Side-chain substitutions in a minibinder against a DUF1203 domain-containing protein

A proline in a leucine-rich helical stretch marks this site on a DUF1203 domain-containing protein from Alphaproteobacteria. All structures and outcomes here came from computational prediction, and none was measured in an experiment.

Target sequence: MTYRVSGLSSDLFTPLFSLDDATLAAQGIRRVVTPSEGLIPCRITLADAPAGTTVLLLSFRHQPANSPYRAEGPIFVTQGPAPTCVVDDELPPMMAKRLLSVRAYNSDDLIVKADVVDGKEADGLLRHYLAQSDIAYLHVHFAKHGCYAGRVDRT

Starting binder, 92 residues: HKHERSASSREYAEEFFELYRKMMELFRRIRFMNRDEKSLEEFSRFMEQFAREYQKLLEKARKGGFGNSKEFEKFLEKMQDKLERLKRKLLR

The predicted pose of the binder on its target:
Amino acid sequence: MTYRVSGLSSDLFTPLFSLDDATLAAQGIRRVVTPSEGLIPCRITLADAPAGTTVLLLSFRHQPANSPYRAEGPIFVTQGPAPTCVVDDELPPMMAKRLLSVRAYNSDDLIVKADVVDGKEADGLLRHYLAQSDIAYLHVHFAKHGCYAGRVDRT
Amino acid sequence: HKHERSASSREYAEEFFELYRKMMELFRRIRFMNRDEKSLEEFSRFMEQFAREYQKLLEKARKGGFGNSKEFEKFLEKMQDKLERLKRKLLR
């Protein structure tokens, strides 16, 4: 069983980059500079942003479906041009180094399986879930704060 | 007095975000419905146009010391019309 881990497109956030901090704050969006020792997981690159990088912190509706599992929550995204991460058959290091909550959705956008797993051990869980015919796709969240990290699809 | 910054500019910021949120919802529907690359490419071009034109208006307002409310209105109407046409084209 093969899979693909995908980040978000920078294009979704480009209209926000030129707005000043006060305008962003009025909408609950914060501009942050990555501290020297901070681990700021970017949902575009699926990598921790380097020190001194400007990122936005905003609420993102990662599960928009018309289902009881409709959900939104905070994500960090790099300000400026950044490549969307797309990787096959492995987890990005950003995920692999963290404790993960994996949510398996069926084709009706209902969660049918879920588990918490150390990111270093997650490869097997992702393959196990995507081998089940009733599972359509997965979302990965960071377990500590519960924030959306990325999407996993069968390939 | 937080209300005394250019009132028209702040009003159009709220309308900008209202429109931006609608664009984000359309993206999410396209991506969740079918991962149609052609539809996502069309949406991306629309977002790029939206960002470029809005940035030009912000730069113009910043240099002039005030915003031109008719330009912001025309921009918002244009983008709203395009969004509606794009929705009809990309959704059933």

The binder's first helix ran along target Leu12, Pro15, Leu16 and Leu19 and reached target Arg61 and Pro64, while its second helix covered target Thr14, Pro15 and Ser18. Each trial modified the template, meaning the best design so far. Substitutions always refer to the binder.

Trial 1 made Phe17→Leu + Tyr20→Trp. Phe17 lay against target Leu16, Leu19, Thr23 and Gln27, while Tyr20 covered target Leu12, Pro15 and Leu16 and hydrogen-bonded to the Leu12 backbone. The variant came out behind in the prediction. It had no reliable binding mode, perhaps because neighboring central side chains changed shape together.

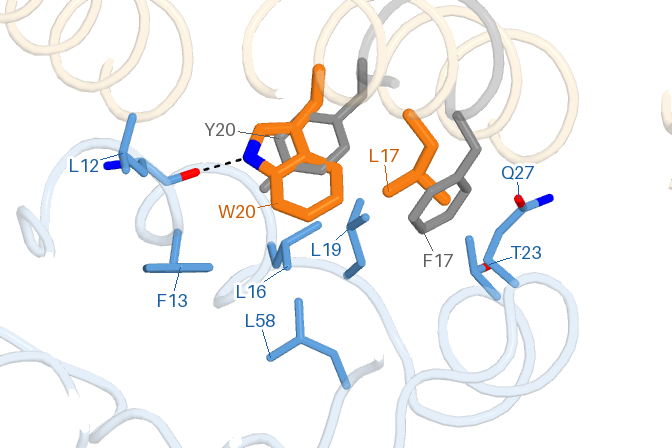
Phe17→Leu + Tyr20→Trp near target Leu12, Leu16 and Leu19, with old side chains gray, new ones orange and target residues blue. Throughout, dashed lines are the polar contacts of just the one model drawn; the description keeps to bonds found in a majority of the models.

Trial 2, Phe17→Ile + Met47→Arg, changed the same phenylalanine and a methionine resting on target Leu12 and Pro15. It scored below the template. Its placement was uncertain, but a charge would be expected to suit that nonpolar patch poorly.

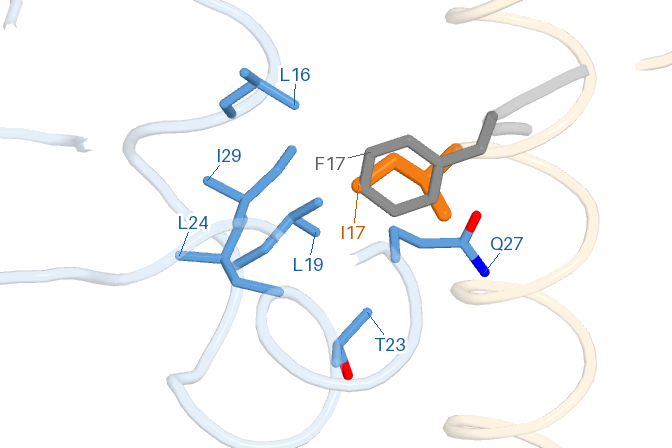
Phe17→Ile beside target Leu16, Leu19, Thr23 and Gln27.

In trial 3, Glu14→Ala + Arg62→Leu replaced a residue grazing target Gln27 and one with no lasting contact. The pair was predicted to diminish binding. No dependable complex emerged, which such marginal contacts did not explain.

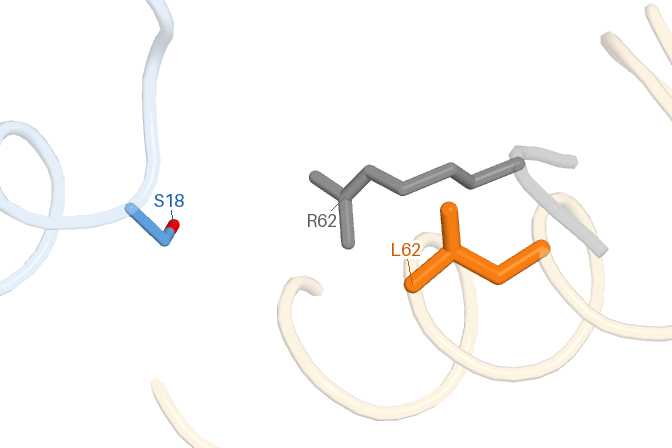
Arg62→Leu near target Ser18, overlaid on the template's pose.

Trial 4 paired Arg5→Trp + Met47→Phe, the arginine being clear of the target and the methionine on target Leu12 and Pro15. It came out behind, with no settled orientation. A rigid ring may fit there less readily than flexible methionine.

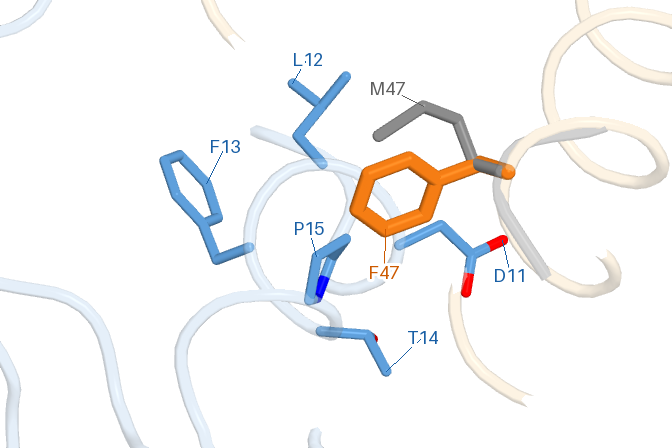
Met47→Phe near target Leu12 and Pro15, overlaid on the template's pose.

Trial 5, Phe16→Leu + Phe32→His, altered rings touching target Pro15 and Leu19, and target Pro64, Tyr137 and His139, respectively. The variant scored below the template and could not be placed reliably. Reduced nonpolar surface was a possible cause.

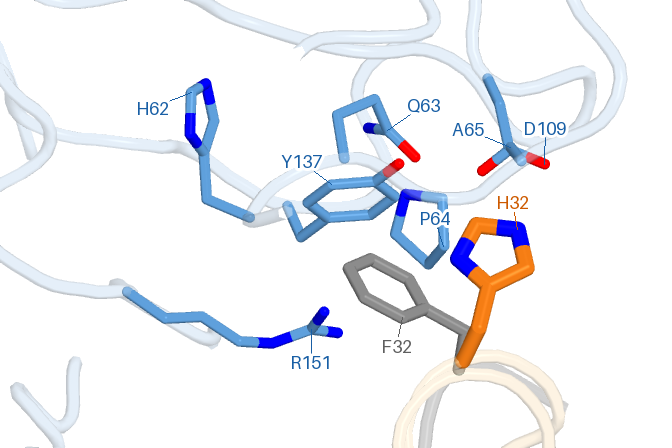
Phe32→His near target Pro64 and Tyr137, overlaid on the template's pose.

Trial 6 made Tyr20→Asn + Arg35→Lys, changing the tyrosine bonded to target Leu12 and an arginine that formed a salt bridge with target Asp153 but lay near target Arg151. Predicted binding diminished, and the pose was unresolved. Asparagine probably could not match tyrosine's reach or coverage.

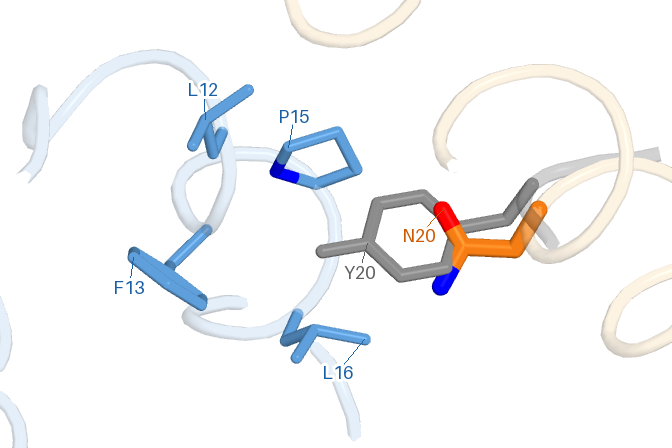
Tyr20→Asn near target Leu12, Pro15 and Leu16, overlaid on the template's pose.

Trial 7, Phe17→Leu + Lys22→Gln, combined the position on target Leu16 and Leu19 with one away from the interface. It came out behind, lacking a trustworthy pose. This template may have depended on the larger ring at 17.

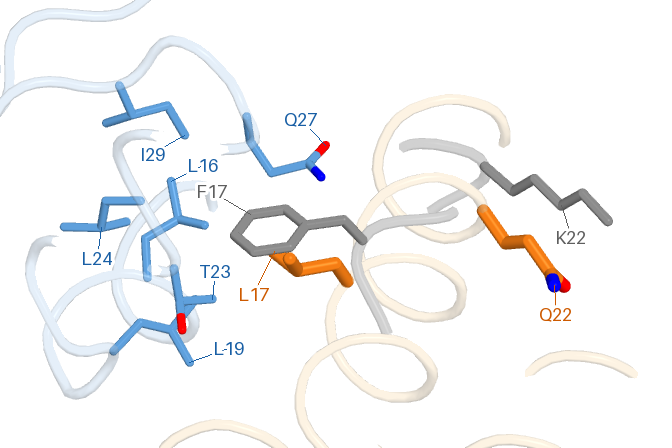
Phe17→Leu + Lys22→Gln with target Leu16, Leu19 and Gln27.

Trial 8 made Phe17→Leu + Tyr20→Trp + Phe27→Tyr + Phe32→Ala, changing aromatics that spanned the site from target Leu19 through Leu12 to Pro64. It scored below the template. No convincing complex formed, and no single cause could be separated.

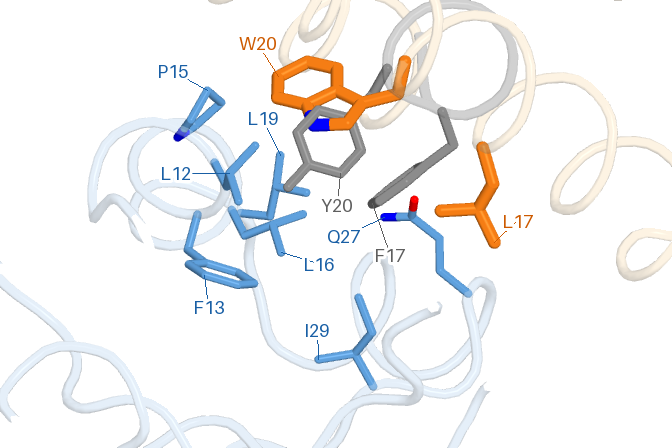
Phe17→Leu + Tyr20→Trp with target Leu12, Pro15, Leu16 and Leu19.

Trial 9 combined Phe16→Tyr + Phe17→Leu + Glu25→Met + Glu48→Asp. Both phenylalanines touched target Leu19, Glu25 had no partner, and Glu48 sat near the like-charged target Asp11. The set was predicted to diminish binding. Docking was uncertain; the changes disturbed the packing residues while leaving an acid at 48.

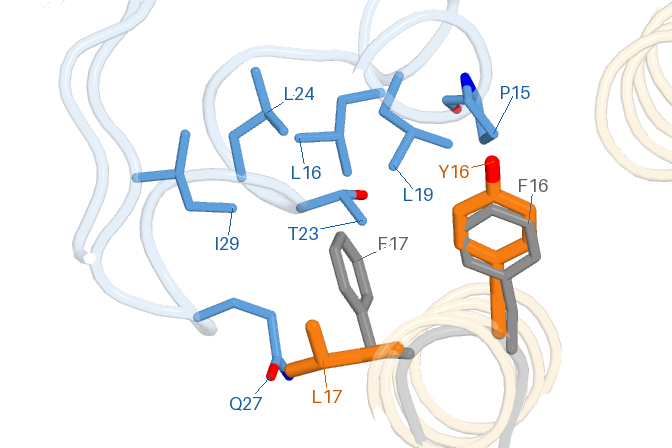
Phe16→Tyr + Phe17→Leu near target Pro15 and Leu19, overlaid on the template's pose.

Trial 10, Phe27→Tyr + Arg35→Lys, changed a ring on target Leu12 and the arginine near target Arg151 and Asp153. It came out far ahead in the prediction and became the template. Tyr27 stayed on target Leu12, while Lys35 lost contact with the target. Relief of repulsion may have helped, although a salt bridge also went and binder Arg28 approached target Arg61, so the contacts hardly explained so large a gain.

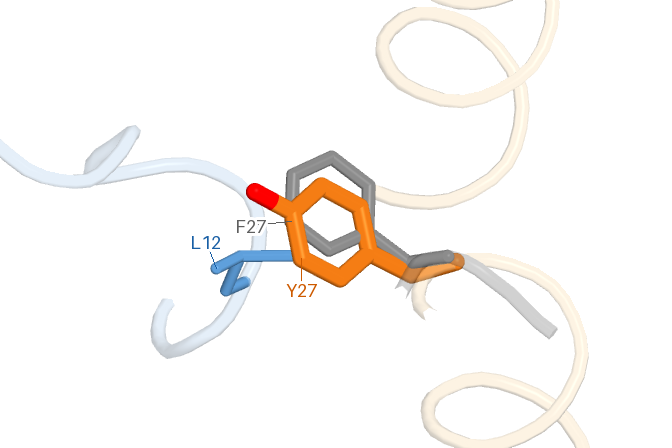
Phe27→Tyr beside target Leu12.

In trial 11, Ala51→Gly + Leu58→Ile replaced residues touching target Thr14 and Ser18, respectively. The pair was predicted to boost binding and was kept. Gly51 skimmed target Pro15 and Ser18, and Ile58 disengaged. Removing the methyl group may have let the binder resettle: in the shifted pose, its Tyr27 hydrogen-bonded to target Asp11, and its Arg28 moved from target Arg61's side chain onto Leu12.

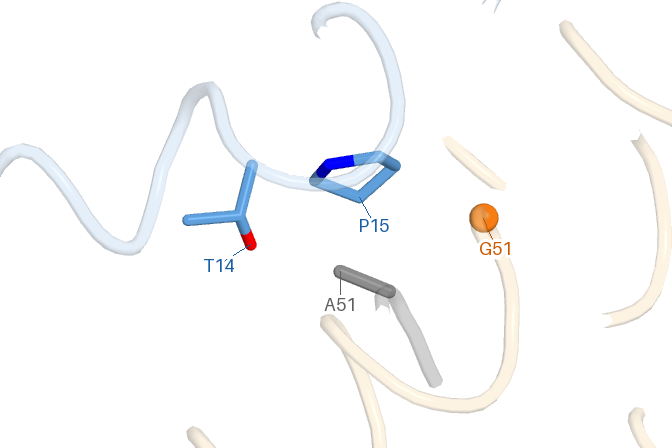
Ala51→Gly beside target Thr14 and Pro15.

Trial 12 made Arg21→Thr + Arg28→Val + Arg31→Gln + Gln55→Tyr. Arg21 hydrogen-bonded to target Gln27 and Arg28 to the backbone of target Arg61 and His62; Arg31 brushed target Ser9 and Thr84, and Gln55 touched target Ser18. The variant scored far below the template. Val28 still packed on target Phe60 and Pro64, but those hydrogen bonds vanished, as did binder Tyr27's bond to target Asp11. The shorter side chains probably could not sustain the polar anchoring.

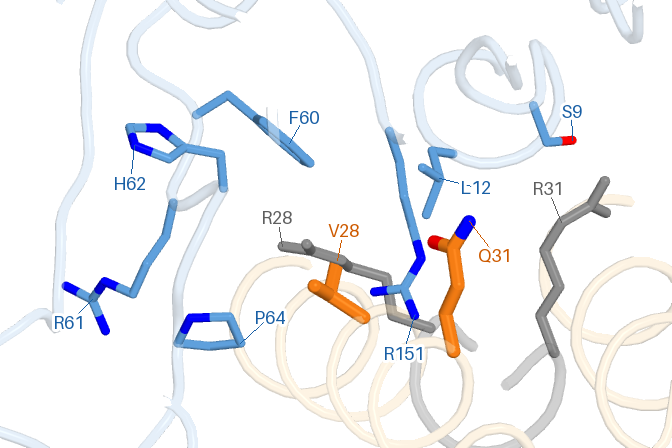
Arg28→Val + Arg31→Gln with target Phe60, Arg61, His62 and Pro64.

Trial 13, Phe17→Leu + Tyr20→Ile + Arg21→Glu + Tyr27→Glu, replaced the ring on target Leu16 and Leu19 and residues hydrogen-bonded to target Leu12, Gln27 and Asp11, respectively. It came out far behind, without a credible pose. Ile20 had no hydroxyl to offer, and Glu27 would be expected to repel target Asp11.

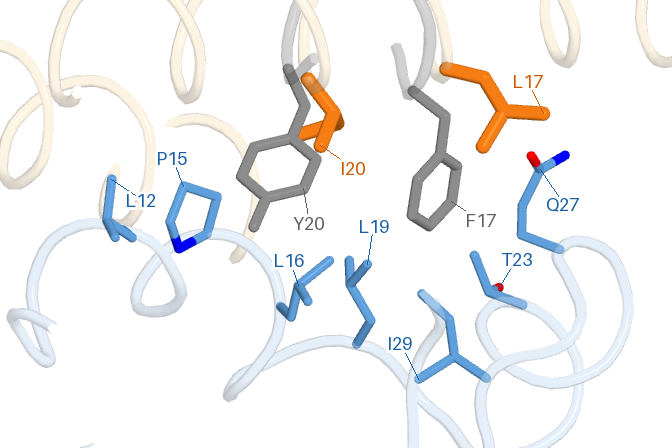
Phe17→Leu + Tyr20→Ile near target Leu12, Leu16 and Leu19, overlaid on the template's pose.

Trial 14 combined Ala13→Ser + Phe17→Leu + Arg21→Lys + Ser44→Ala. Ala13 made no contact, Phe17 held its original patch, and Arg21 and Ser44 hydrogen-bonded to target Gln27 and Asp11, respectively. The variant scored above the template and replaced it. Leu17 only grazed target Gln27, and both hydrogen bonds were lost. However, binder Ser13 bonded through its backbone to target Gln27, binder Phe16 packed there, and binder Arg52 made a backbone bond to target Ser18. These contacts may have compensated, suggesting that leucine's fit at 17 depended on its surroundings.

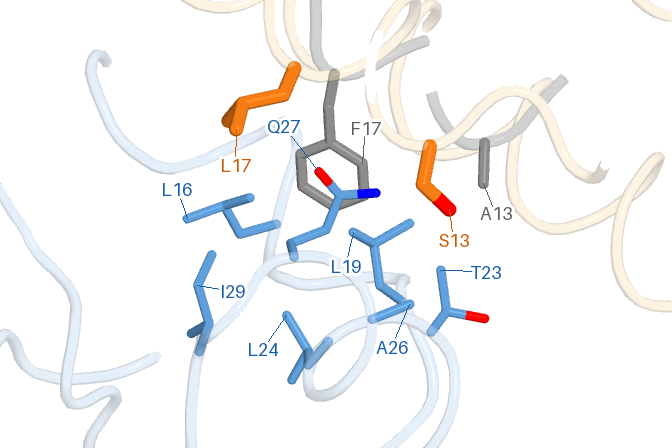
Ala13→Ser + Phe17→Leu with target Leu19, Thr23 and Gln27.

Trial 15, Tyr20→Trp + Arg28→Gln, changed the residues bonded to the backbone of target Leu12 and Arg61. It was predicted to diminish binding sharply. Trp20 kept its bond and reached target Phe13 and Leu58, but Gln28 retained only target Pro64. The bulkier indole may have altered the seating enough to cost the bond at 28.

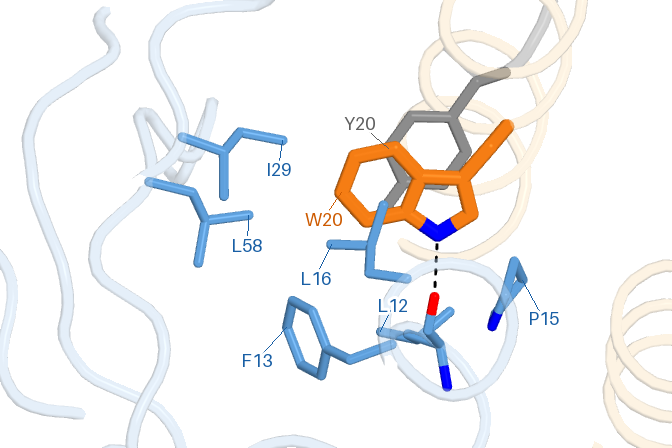
Tyr20→Trp among target Leu12, Phe13, Pro15, Leu16 and Leu58.

Trial 16 made Arg28→Asn + Arg31→Glu + Arg52→Glu + Gln55→Ala. The arginines contacted target Arg61, Ser9 (lightly) and Ser18, respectively, and Gln55 hydrogen-bonded to target Asp20 and Thr23. The design came out far behind. Asn28 touched only target Pro64, both glutamates were unengaged, and binder Tyr27 lost target Ser9 and Asp11. Asparagine and alanine were probably too short to preserve the hydrogen bonds.

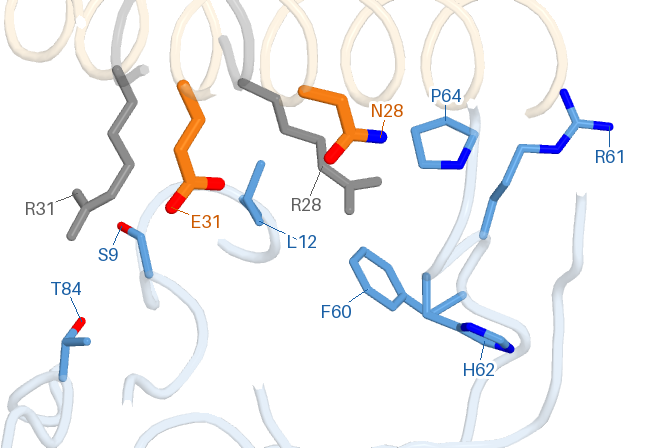
Arg28→Asn + Arg31→Glu with target Ser9, Phe60, Arg61 and Pro64.

Trial 17 combined His3→Lys + Arg28→Gln + Phe32→Gly + Glu48→Arg. His3 and, by then, Phe32 lacked steady contacts; Arg28 bonded to target Arg61's backbone, and Glu48 touched target Thr14. The set was predicted to boost binding and was carried forward. In a shifted pose, Arg48 formed a salt bridge with target Asp11, a plausible source of the gain. Unlike in trial 15, Gln28 kept the backbone bond and packed on target Phe60, Arg61 and Pro64, perhaps given room by Gly32.

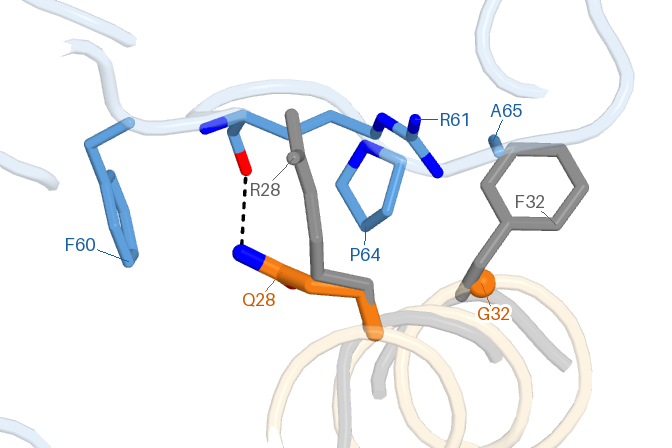
Arg28→Gln + Phe32→Gly near target Phe60, Arg61 and Pro64, with the old binder overlaid on the new pose.

Trial 18 made Lys21→Gln + Met24→Gln + Tyr54→Phe + Gln55→Leu. Lys21 had come to hydrogen-bond to target Gln27, Met24 lay on target Leu12, and Tyr54 (lightly) and Gln55 touched target Ser18. The variant scored far below the template. Both new glutamines bonded to target Arg61, but the binder shifted, its Phe16 leaving target Pro15 and Leu19 and its Leu17 leaving Leu19. The new polar contacts apparently did not repay that lost packing.

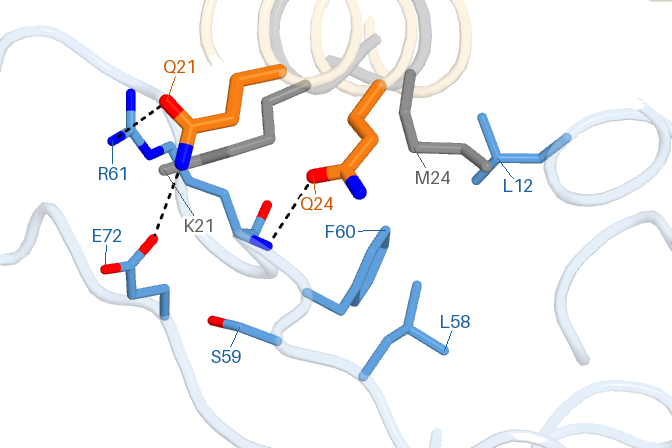
Lys21→Gln + Met24→Gln near target Leu12, Arg61 and Glu72, with the old binder overlaid on the new pose.

The best design overall, from trial 17, retained the substitutions of trials 10, 11, 14 and 17. It scored far above the starting binder, with a confidently predicted interface.

Final sequence: HKKERSASSREYSEEFLELYKKMMELYQRIRGMNKDEKSLEEFARFMRQFGREYQKLIEKARKGGFGNSKEFEKFLEKMQDKLERLKRKLLR

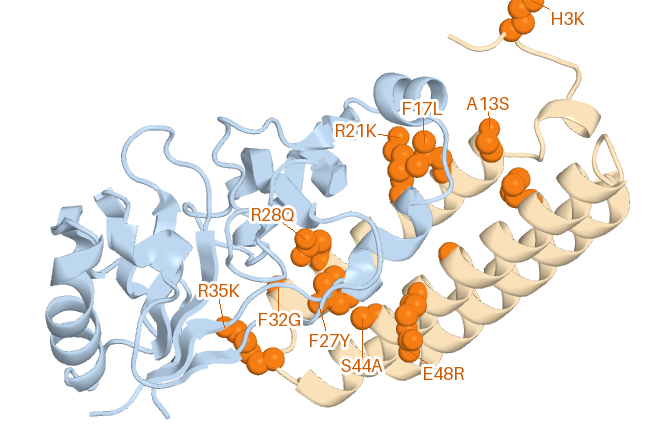
The final complex, with the target pale blue, the binder pale orange and side chains that differ from the start as orange spheres.

Since substitutions were never tested singly, individual preferences remained inferences. The predictions favored nonpolar cover for the target's helical patch: binder Phe16, Leu17 and Phe50 over target Pro15 and Leu19, and binder Met24, Tyr27 and Met47 over target Leu12. Binder position 20 favored tyrosine, which combined packing with a backbone hydrogen bond; every variant replacing it came out behind.

Around that patch, the predictions favored long polar side chains: binder Gln28 and Arg31 reaching the backbone around target Arg61, binder Lys21 at target Gln27, binder Gln55 at target Ser18, and a positive charge at binder position 48 facing target Asp11. Glycine was accommodated at binder positions 32 and 51. The predictions disfavored combinations that shortened binder position 28 to valine or asparagine, put an acid at 27, placed charge or a ring at 47, or traded central nonpolar packing for peripheral hydrogen bonds.